The surface covered by the nanobody lay near the N-terminus of the target, the UPF0235 protein KKY_3248 from Devosiaceae, and took in the opening loop, the strand that follows it and one face of a nearby helix. Every structure and binding outcome described here was computed, and none was measured.

Target sequence: MTGPTFYTLLADGARVGLRVTPNADANRIEGARIRADGACLLAVRVCAPPDKGAANTAVIALLAKALSLPKSALTLASGQTSRTKVILVRGEPGPLFSALESLAAR

Starting nanobody: QVQLQESGGGLVQAGGSLRLSCAASGRTSSILIMGWFRQAPGKEREFVAAIVLFVDITKYVDSVKGRFTISRDNSKNTVYLEMNSLKPEDTAVYYCGASTTYSWGLYSRDYYDYWGQGTQVTVSS

Modelled complex:
Amino acid sequence: MTGPTFYTLLADGARVGLRVTPNADANRIEGARIRADGACLLAVRVCAPPDKGAANTAVIALLAKALSLPKSALTLASGQTSRTKVILVRGEPGPLFSALESLAAR
Amino acid sequence: QVQLQESGGGLVQAGGSLRLSCAASGRTSSILIMGWFRQAPGKEREFVAAIVLFVDITKYVDSVKGRFTISRDNSKNTVYLEMNSLKPEDTAVYYCGASTTYSWGLYSRDYYDYWGQGTQVTVSS
Repeated sequence: MTGPTFYTLLADGARVGLRVTPNADANRIEGARIRADGACLLAVRVCAPPDKGAANTAVIALLAKALSLPKSALTLASGQTSRTKVILVRGEPGPLFSALESLAAR
Repeated sequence: QVQLQESGGGLVQAGGSLRLSCAASGRTSSILIMGWFRQAPGKEREFVAAIVLFVDITKYVDSVKGRFTISRDNSKNTVYLEMNSLKPEDTAVYYCGASTTYSWGLYSRDYYDYWGQGTQVTVSS
């Protein structure tokens, strides 16, 4: 790891920062993006509209699939109504590190 | 809570070697990173080396690459800094730090939540 990443690992999981584009043409994880302040977010596109949590539900499903985890292991921690979101992921740091680094490499 | 205790410092002639140890106790299962920092008189505490415990990835400041080696025992409770080819510029108090998170900020002292009391390393010319 040589620069900003979109995630922080803990002993029991990860905190994952996302930039979400709703109403997109596909559900897709597009890789890491660095903001002007140096912070890094995982860019994610979902077809679902932003209304009534539909985009949030789609984001959780997409990320859970990408991490090979059940949706119940993921929780929206912040950004309920924002395109900048934080997802908490329960899991072991080794496997999570490997999966999250794979997403960063896109 | 986590407690860290450094040992192994001392006085050594330039070109010599020392091995520092940092023993962790308390809630050590939550520690993901352990690192070494050093502080010379009148200077800020600066990064030396770190080890990412769950994958054994090591990082070093450029000035010590090839001379210092960070490692750990099998228990993950003790971390070592083998210091070879020591120079007077390496003279400092060496501090062990630990973090319960992993992120790209591991080079910054502000990233570490727990610190030992330090051990003096003095390298004479």

Residues were numbered sequentially along each chain, without an antibody numbering scheme. The nanobody's CDR1 rested on target residues Leu9 to Ala11, CDR2 lay mainly against the helix, and CDR3 followed the opening loop and strand. Each variant was made from the best design so far, called the parent, and compared with it.

Variant F54W/T100F changed binder Phe54 in CDR2, which packed against target Leu9, Pro93, Gly94 and Phe97, and binder Thr100 in CDR3, which only grazed target Leu9 to Ala11. The predicted change in binding was a large decrease. No reliable pose emerged. The larger rings may have crowded the interface, though neither substitution could be blamed alone.

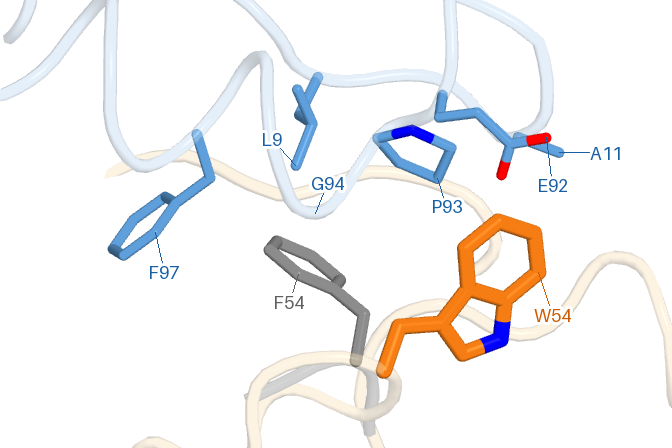
F54W, with the old side chain in gray, the new one in orange and target residues, including Leu9, Pro93 and Phe97, in blue. In every panel, a dashed line is a polar contact in that particular model; the text goes by what most predictions agree on, which may be fewer bonds.

V55Q/Y102Q replaced two binder residues that touched target Phe97. Tyr102, in CDR3, also met target Met1, Tyr7 and Leu9 and made a backbone hydrogen bond with Leu9. Basically, the pair pushed predicted binding far downward. The nanobody could not be placed with confidence, perhaps because polar glutamines made poor cover for a hydrophobic patch.

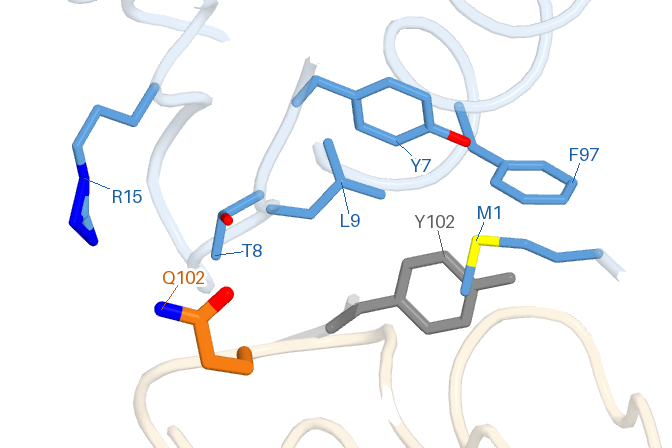
Y102Q laid onto the parent's pose, near target Tyr7, Leu9 and Phe97.

F54L/V55W altered neighboring CDR2 residues, both of which leaned on target Phe97 in the helix. This variant was predicted to associate far less readily than the parent. Its position on the target was uncertain. Leucine lacks the flat face of phenylalanine, and tryptophan may have been too large for the space that valine occupied.

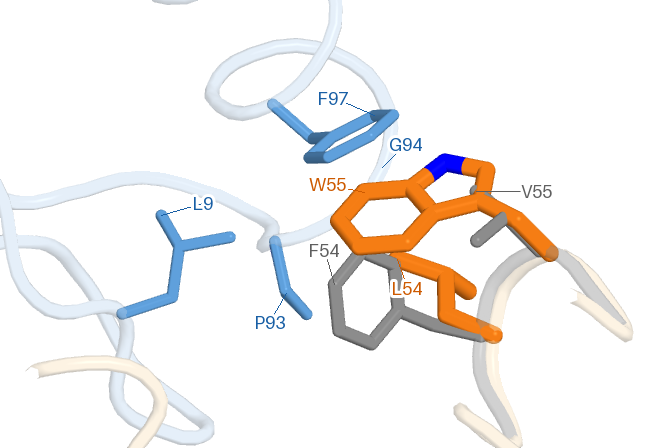
F54L/V55W laid onto the parent's pose, with target Leu9, Pro93, Gly94 and Phe97.

Y102L/W104L exchanged two CDR3 aromatics: Tyr102, which lay across target Tyr7, Leu9 and Phe97, and Trp104, which rested on target Gly3 and Pro4. With these substitutions, modelled binding weakened sharply. No dependable complex resulted. Since leucine is also hydrophobic, ring size or shape probably mattered at one or both positions.

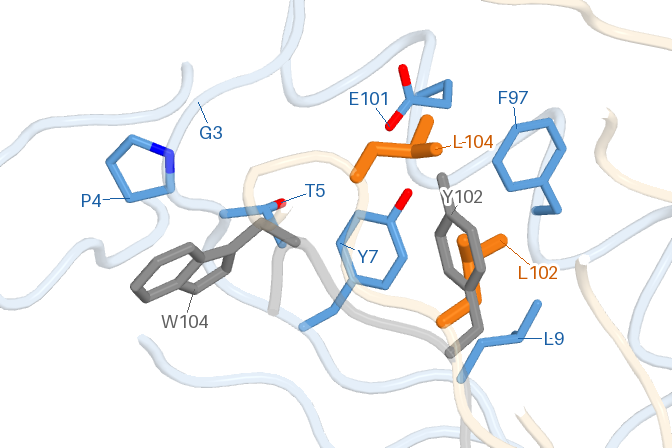
Y102L/W104L among target residues including Pro4, Tyr7, Leu9 and Phe97.

V55S/Y102D changed binder Val55 and Tyr102, which approached target Phe97 from CDR2 and CDR3 respectively. The computed effect on binding was a large decrease, and the starting design remained the parent. There was no trustworthy pose to inspect. Burying aspartate's charge beside target Leu9 and Phe97 would probably be costly, and serine offered less nonpolar surface than valine.

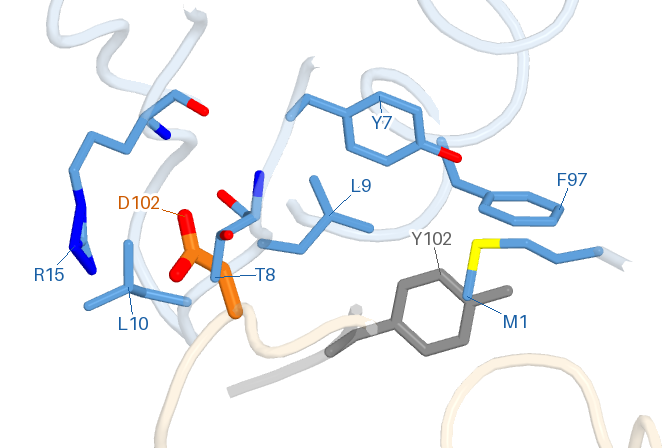
Y102D superimposed on the parent's pose, near target Tyr7, Leu9 and Phe97.

T101Y/Y102F replaced binder Thr101, which sat on Thr8 and Leu10 of the target strand, and removed the hydroxyl from binder Tyr102, whose contacts included target Met1. The pair moved predicted binding upward, and this variant became the parent. Tyr101 touched only target Thr8. Phe102 let go of Met1 but kept its other contacts, including the backbone hydrogen bond. The unchanged binder Trp104 now packed against target Phe97 and Glu101 and hydrogen-bonded to the latter. This added hold on the helix may have explained the gain.

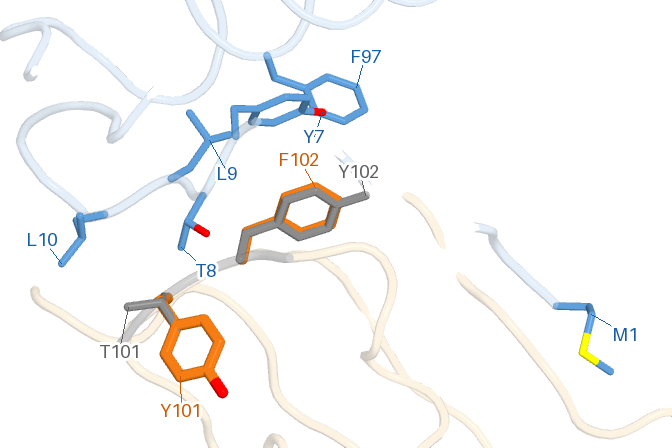
T101Y/Y102F beside target Tyr7 to Leu10 and Phe97.

F102K/Y107R put positive charges in CDR3, at Phe102, which covered target Tyr7, Leu9 and Phe97, and at Tyr107, which had no lasting contact. The variant was expected to bind much less readily than the parent. It found no convincing pose, plausibly because lysine brought a charge into the hydrophobic center of the site.

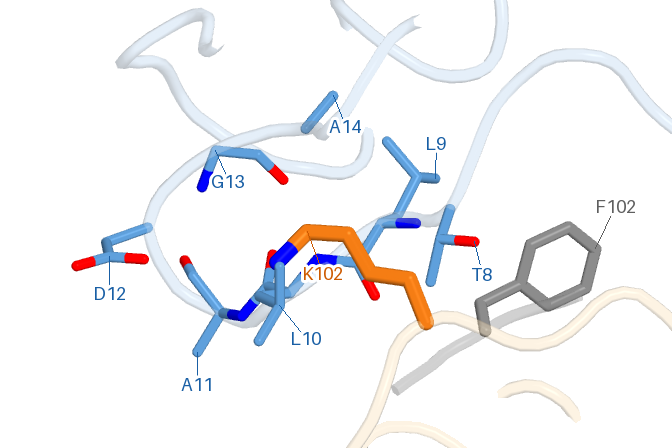
F102K laid onto the parent's pose, with target Thr8 to Ala14.

Y101L/W104E changed binder Tyr101, on target Thr8, and binder Trp104, which spanned target Thr2, Thr5, Phe97 and Glu101. With this pair, predicted binding weakened. Leu101 touched target Thr8 and Leu10, while Glu104 reached only target Pro4 and Thr5. The lost helix contacts were the likelier cause, since glutamate could not donate the indole's hydrogen bond and would tend to repel target Glu101.

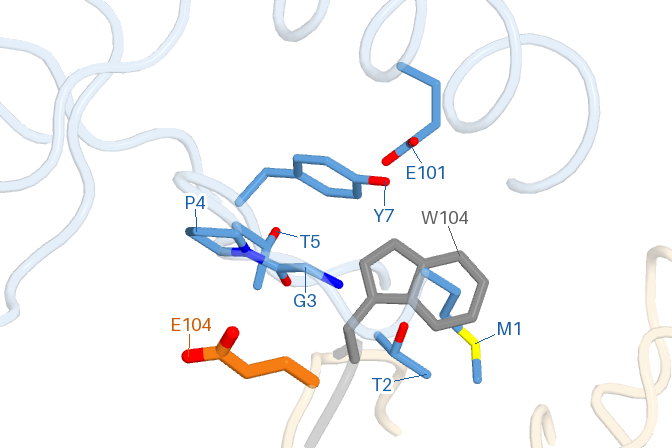
W104E near target Pro4, Thr5, Tyr7 and Glu101.

F54E/W104Y altered two binder residues along the helix, Phe54 by target Pro93 and Gly94 and Trp104 by target Glu101, both also touching Phe97. The modelled change in binding was a steep decrease. The complex was too uncertain to yield contacts. A carboxylate in the nonpolar seat of Phe54 seemed the harsher change, although the smaller ring at 104 may have contributed.

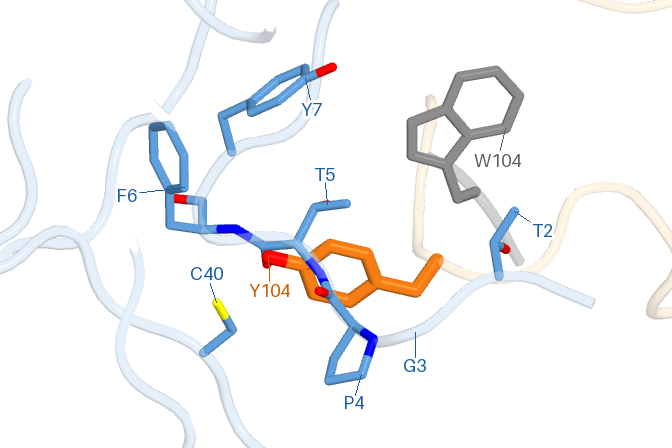
W104Y superimposed on the parent's pose, near target Thr2 to Tyr7.

I57N/F102Y replaced CDR2 Ile57, which touched target Phe97, and restored the hydroxyl to binder Phe102, on target Tyr7, Leu9 and Phe97. Together they pushed predicted binding downward. Asn57 made no stable contact. Tyr102 regained target Met1, and binder Trp104 lost target Phe97 and Glu101. Because the starting design had also paired Tyr102 with a Trp104 away from the helix, the hydroxyl may have hindered the tryptophan's approach, though losing Ile57 could also have mattered.

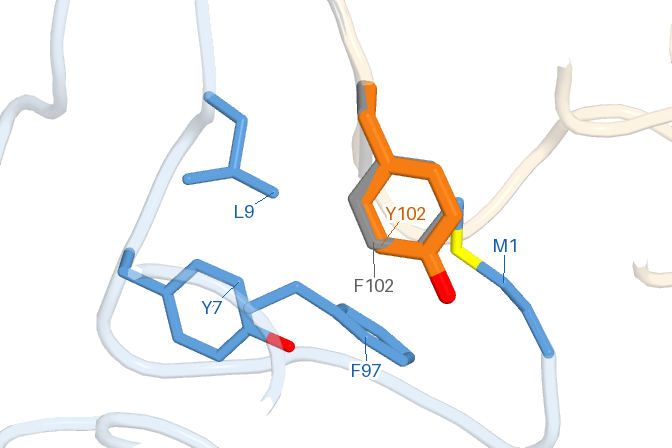
F102Y with target Met1, Tyr7, Leu9 and Phe97.

S30V/F54Y changed CDR1 Ser30, which brushed target Ala11, and binder Phe54, seated among target Leu9, Pro93, Gly94 and Phe97. The variant was predicted to associate far less readily than the parent. Val30 still only brushed Ala11, whereas Tyr54 kept Pro93 alone. This suggested a snug, nonpolar site that could not accommodate even an added hydroxyl.

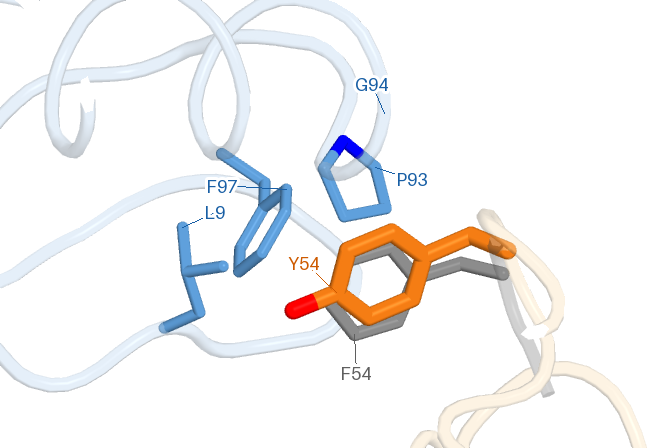
F54Y with target Leu9, Pro93, Gly94 and Phe97.

Y101E/S103N replaced binder Tyr101, on target Thr8, and binder Ser103, which had no consistent partner. With these CDR3 substitutions, computed binding improved, and both were carried into the new parent. Binder Glu101 stayed on Thr8 and formed a salt bridge with target Arg15, while Asn103 reached target Pro4 and Thr8. Either the charge pairing or asparagine's longer reach could have supplied the gain.

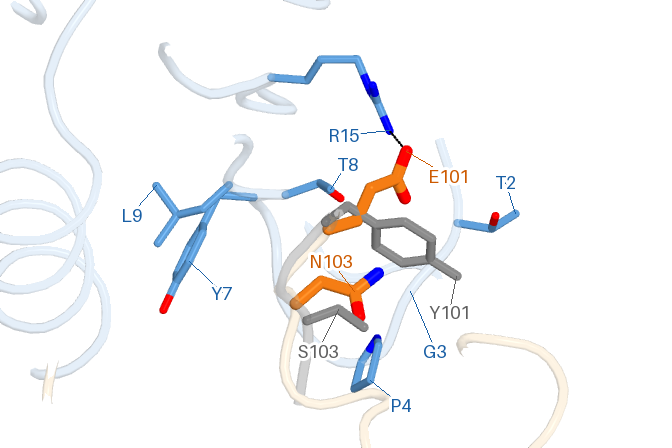
Y101E/S103N near target Pro4, Thr8 and Arg15.

L106F/Y107F changed two residues further along CDR3, neither in regular contact with the target. The predicted change in binding was essentially none, and the parent was kept. Phe106 remained unengaged, Phe107 touched target Met1, and binder Asn103 lost target Thr8. A contact with the probably mobile end of the chain may have been worth little, or been offset by that loss.

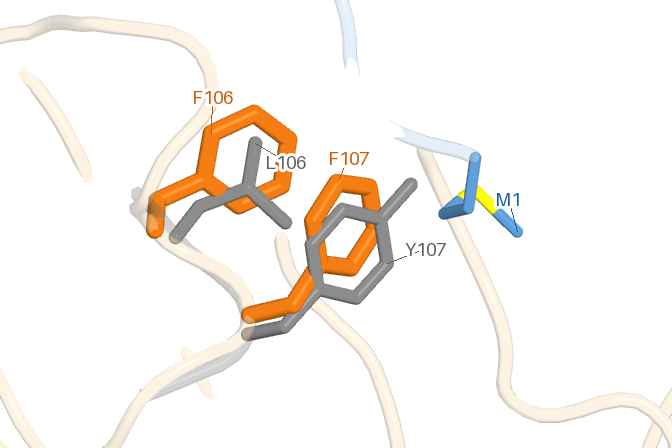
L106F/Y107F with target Met1.

V55A/E101S shortened binder Val55, on target Phe97, and binder Glu101, which touched target Thr8 and paired with Arg15. Basically, predicted binding moved neither way, and the parent stayed. Ala55 still reached Phe97, Ser101 only skimmed the strand, and binder Phe54 lost target Gly94. The salt bridge therefore looked dispensable, unless alanine had compensated, which hinted that Asn103 had mattered more in Y101E/S103N.

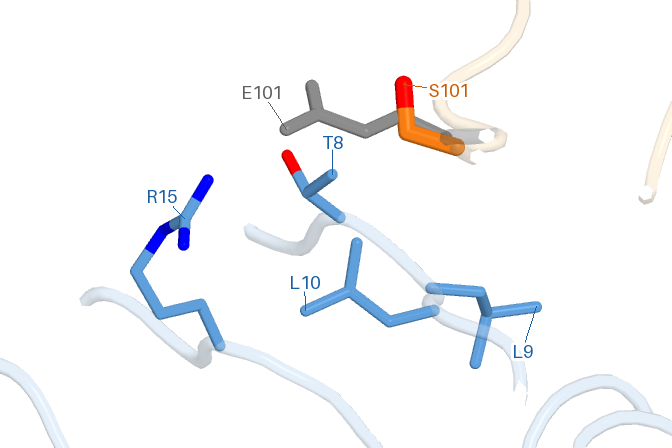
E101S with target Thr8, Leu9, Leu10 and Arg15.

I33V/Y111A trimmed Ile33 in CDR1 and Tyr111 in CDR3, both without persistent target contacts. This variant was predicted to associate more readily than the parent, and replaced it. Neither new residue engaged the target, but binder Asn103 gained a backbone hydrogen bond with target Thr5, and binder Trp104 a hydrogen bond to target Tyr7. Contacts at the substituted positions did not explain the gain. One or both smaller side chains may have let CDR3 settle differently.

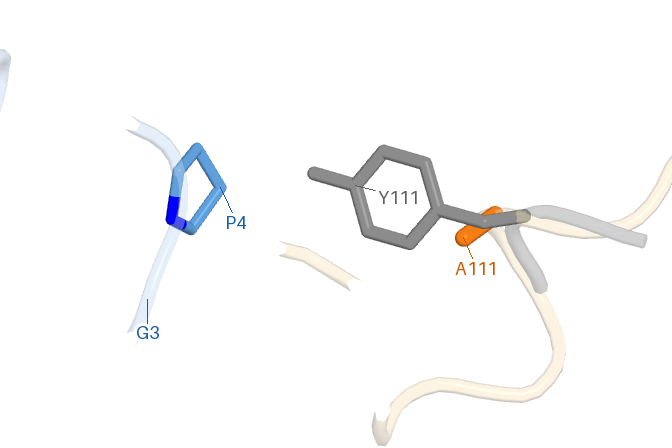
Y111A with target Gly3 and Pro4.

W104K/G105A replaced binder Trp104, which packed against target Thr5, Phe97 and Glu101 and hydrogen-bonded to Tyr7 and Glu101, and binder Gly105, which grazed target Gly3 and Pro4. With this pair, predicted binding weakened greatly. Lys104 touched target Met1 and Thr5 and formed a salt bridge with target Glu101, but lost Phe97 and Tyr7. Ala105 had no firm contact. Binder Phe102 also lost target Tyr7, and binder Asn103 lost target Pro4 and the bond to Thr5, although binder Lys59 picked up Met1. A charge pair apparently could not replace the indole, and alanine may have restricted the loop's backbone.

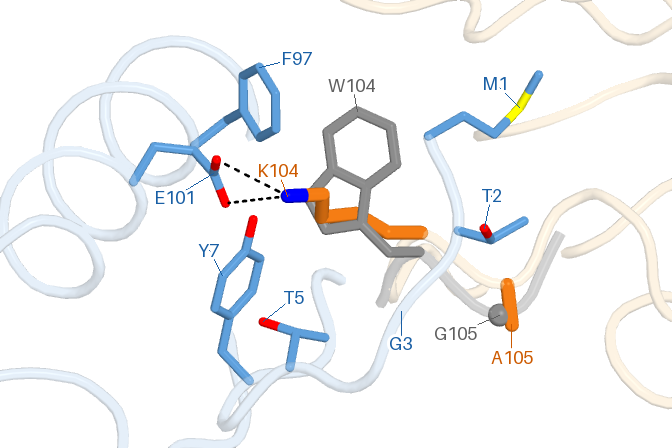
W104K/G105A near target Thr5, Tyr7, Phe97 and Glu101.

The best design overall was the I33V/Y111A variant, which differed from the start by I33V/T101E/Y102F/S103N/Y111A. It was predicted to bind far better than the starting nanobody, and its interface was modelled with confidence.

Final nanobody: QVQLQESGGGLVQAGGSLRLSCAASGRTSSILVMGWFRQAPGKEREFVAAIVLFVDITKYVDSVKGRFTISRDNSKNTVYLEMNSLKPEDTAVYYCGASTEFNWGLYSRDAYDYWGQGTQVTVSS

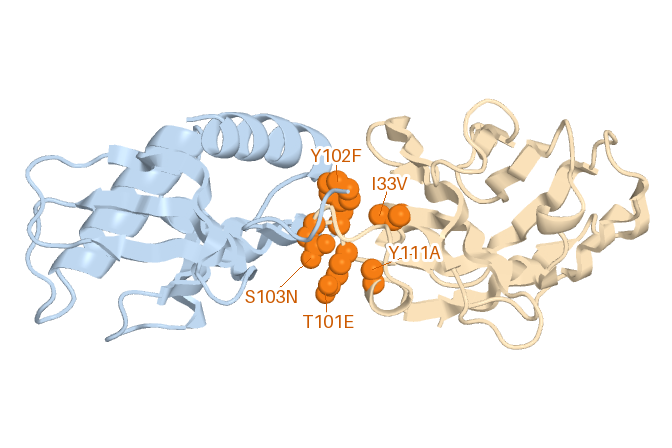
The final complex, with the target in pale blue, the binder in pale orange and side chains that differ from the start as orange spheres.

The predictions favored a binder that covered target Leu9 and Phe97 with well-fitted aromatic rings. These were binder Phe54 against target Pro93 and Gly94, binder Phe102 along the strand with its backbone bonded to Leu9, and binder Trp104 on Phe97 with hydrogen bonds to target Tyr7 and Glu101. Nonpolar binder residues completed the patch: Leu32, Ile57 and a small side chain at 55, valine or alanine. At the rim, the best models had Asn103 against the target's opening loop, while binder position 101 accepted glutamate or serine. Smaller residues at binder positions 33 and 111 were favored as a pair, apparently indirectly.

The predictions disfavored variants with charged, polar or aliphatic replacements for the three central aromatics, a larger ring at 54, or an added hydroxyl at 54 or 102. They also went against trading aromatic packing for a salt bridge. Because the substitutions always came in pairs, each preference at a single position remained an inference.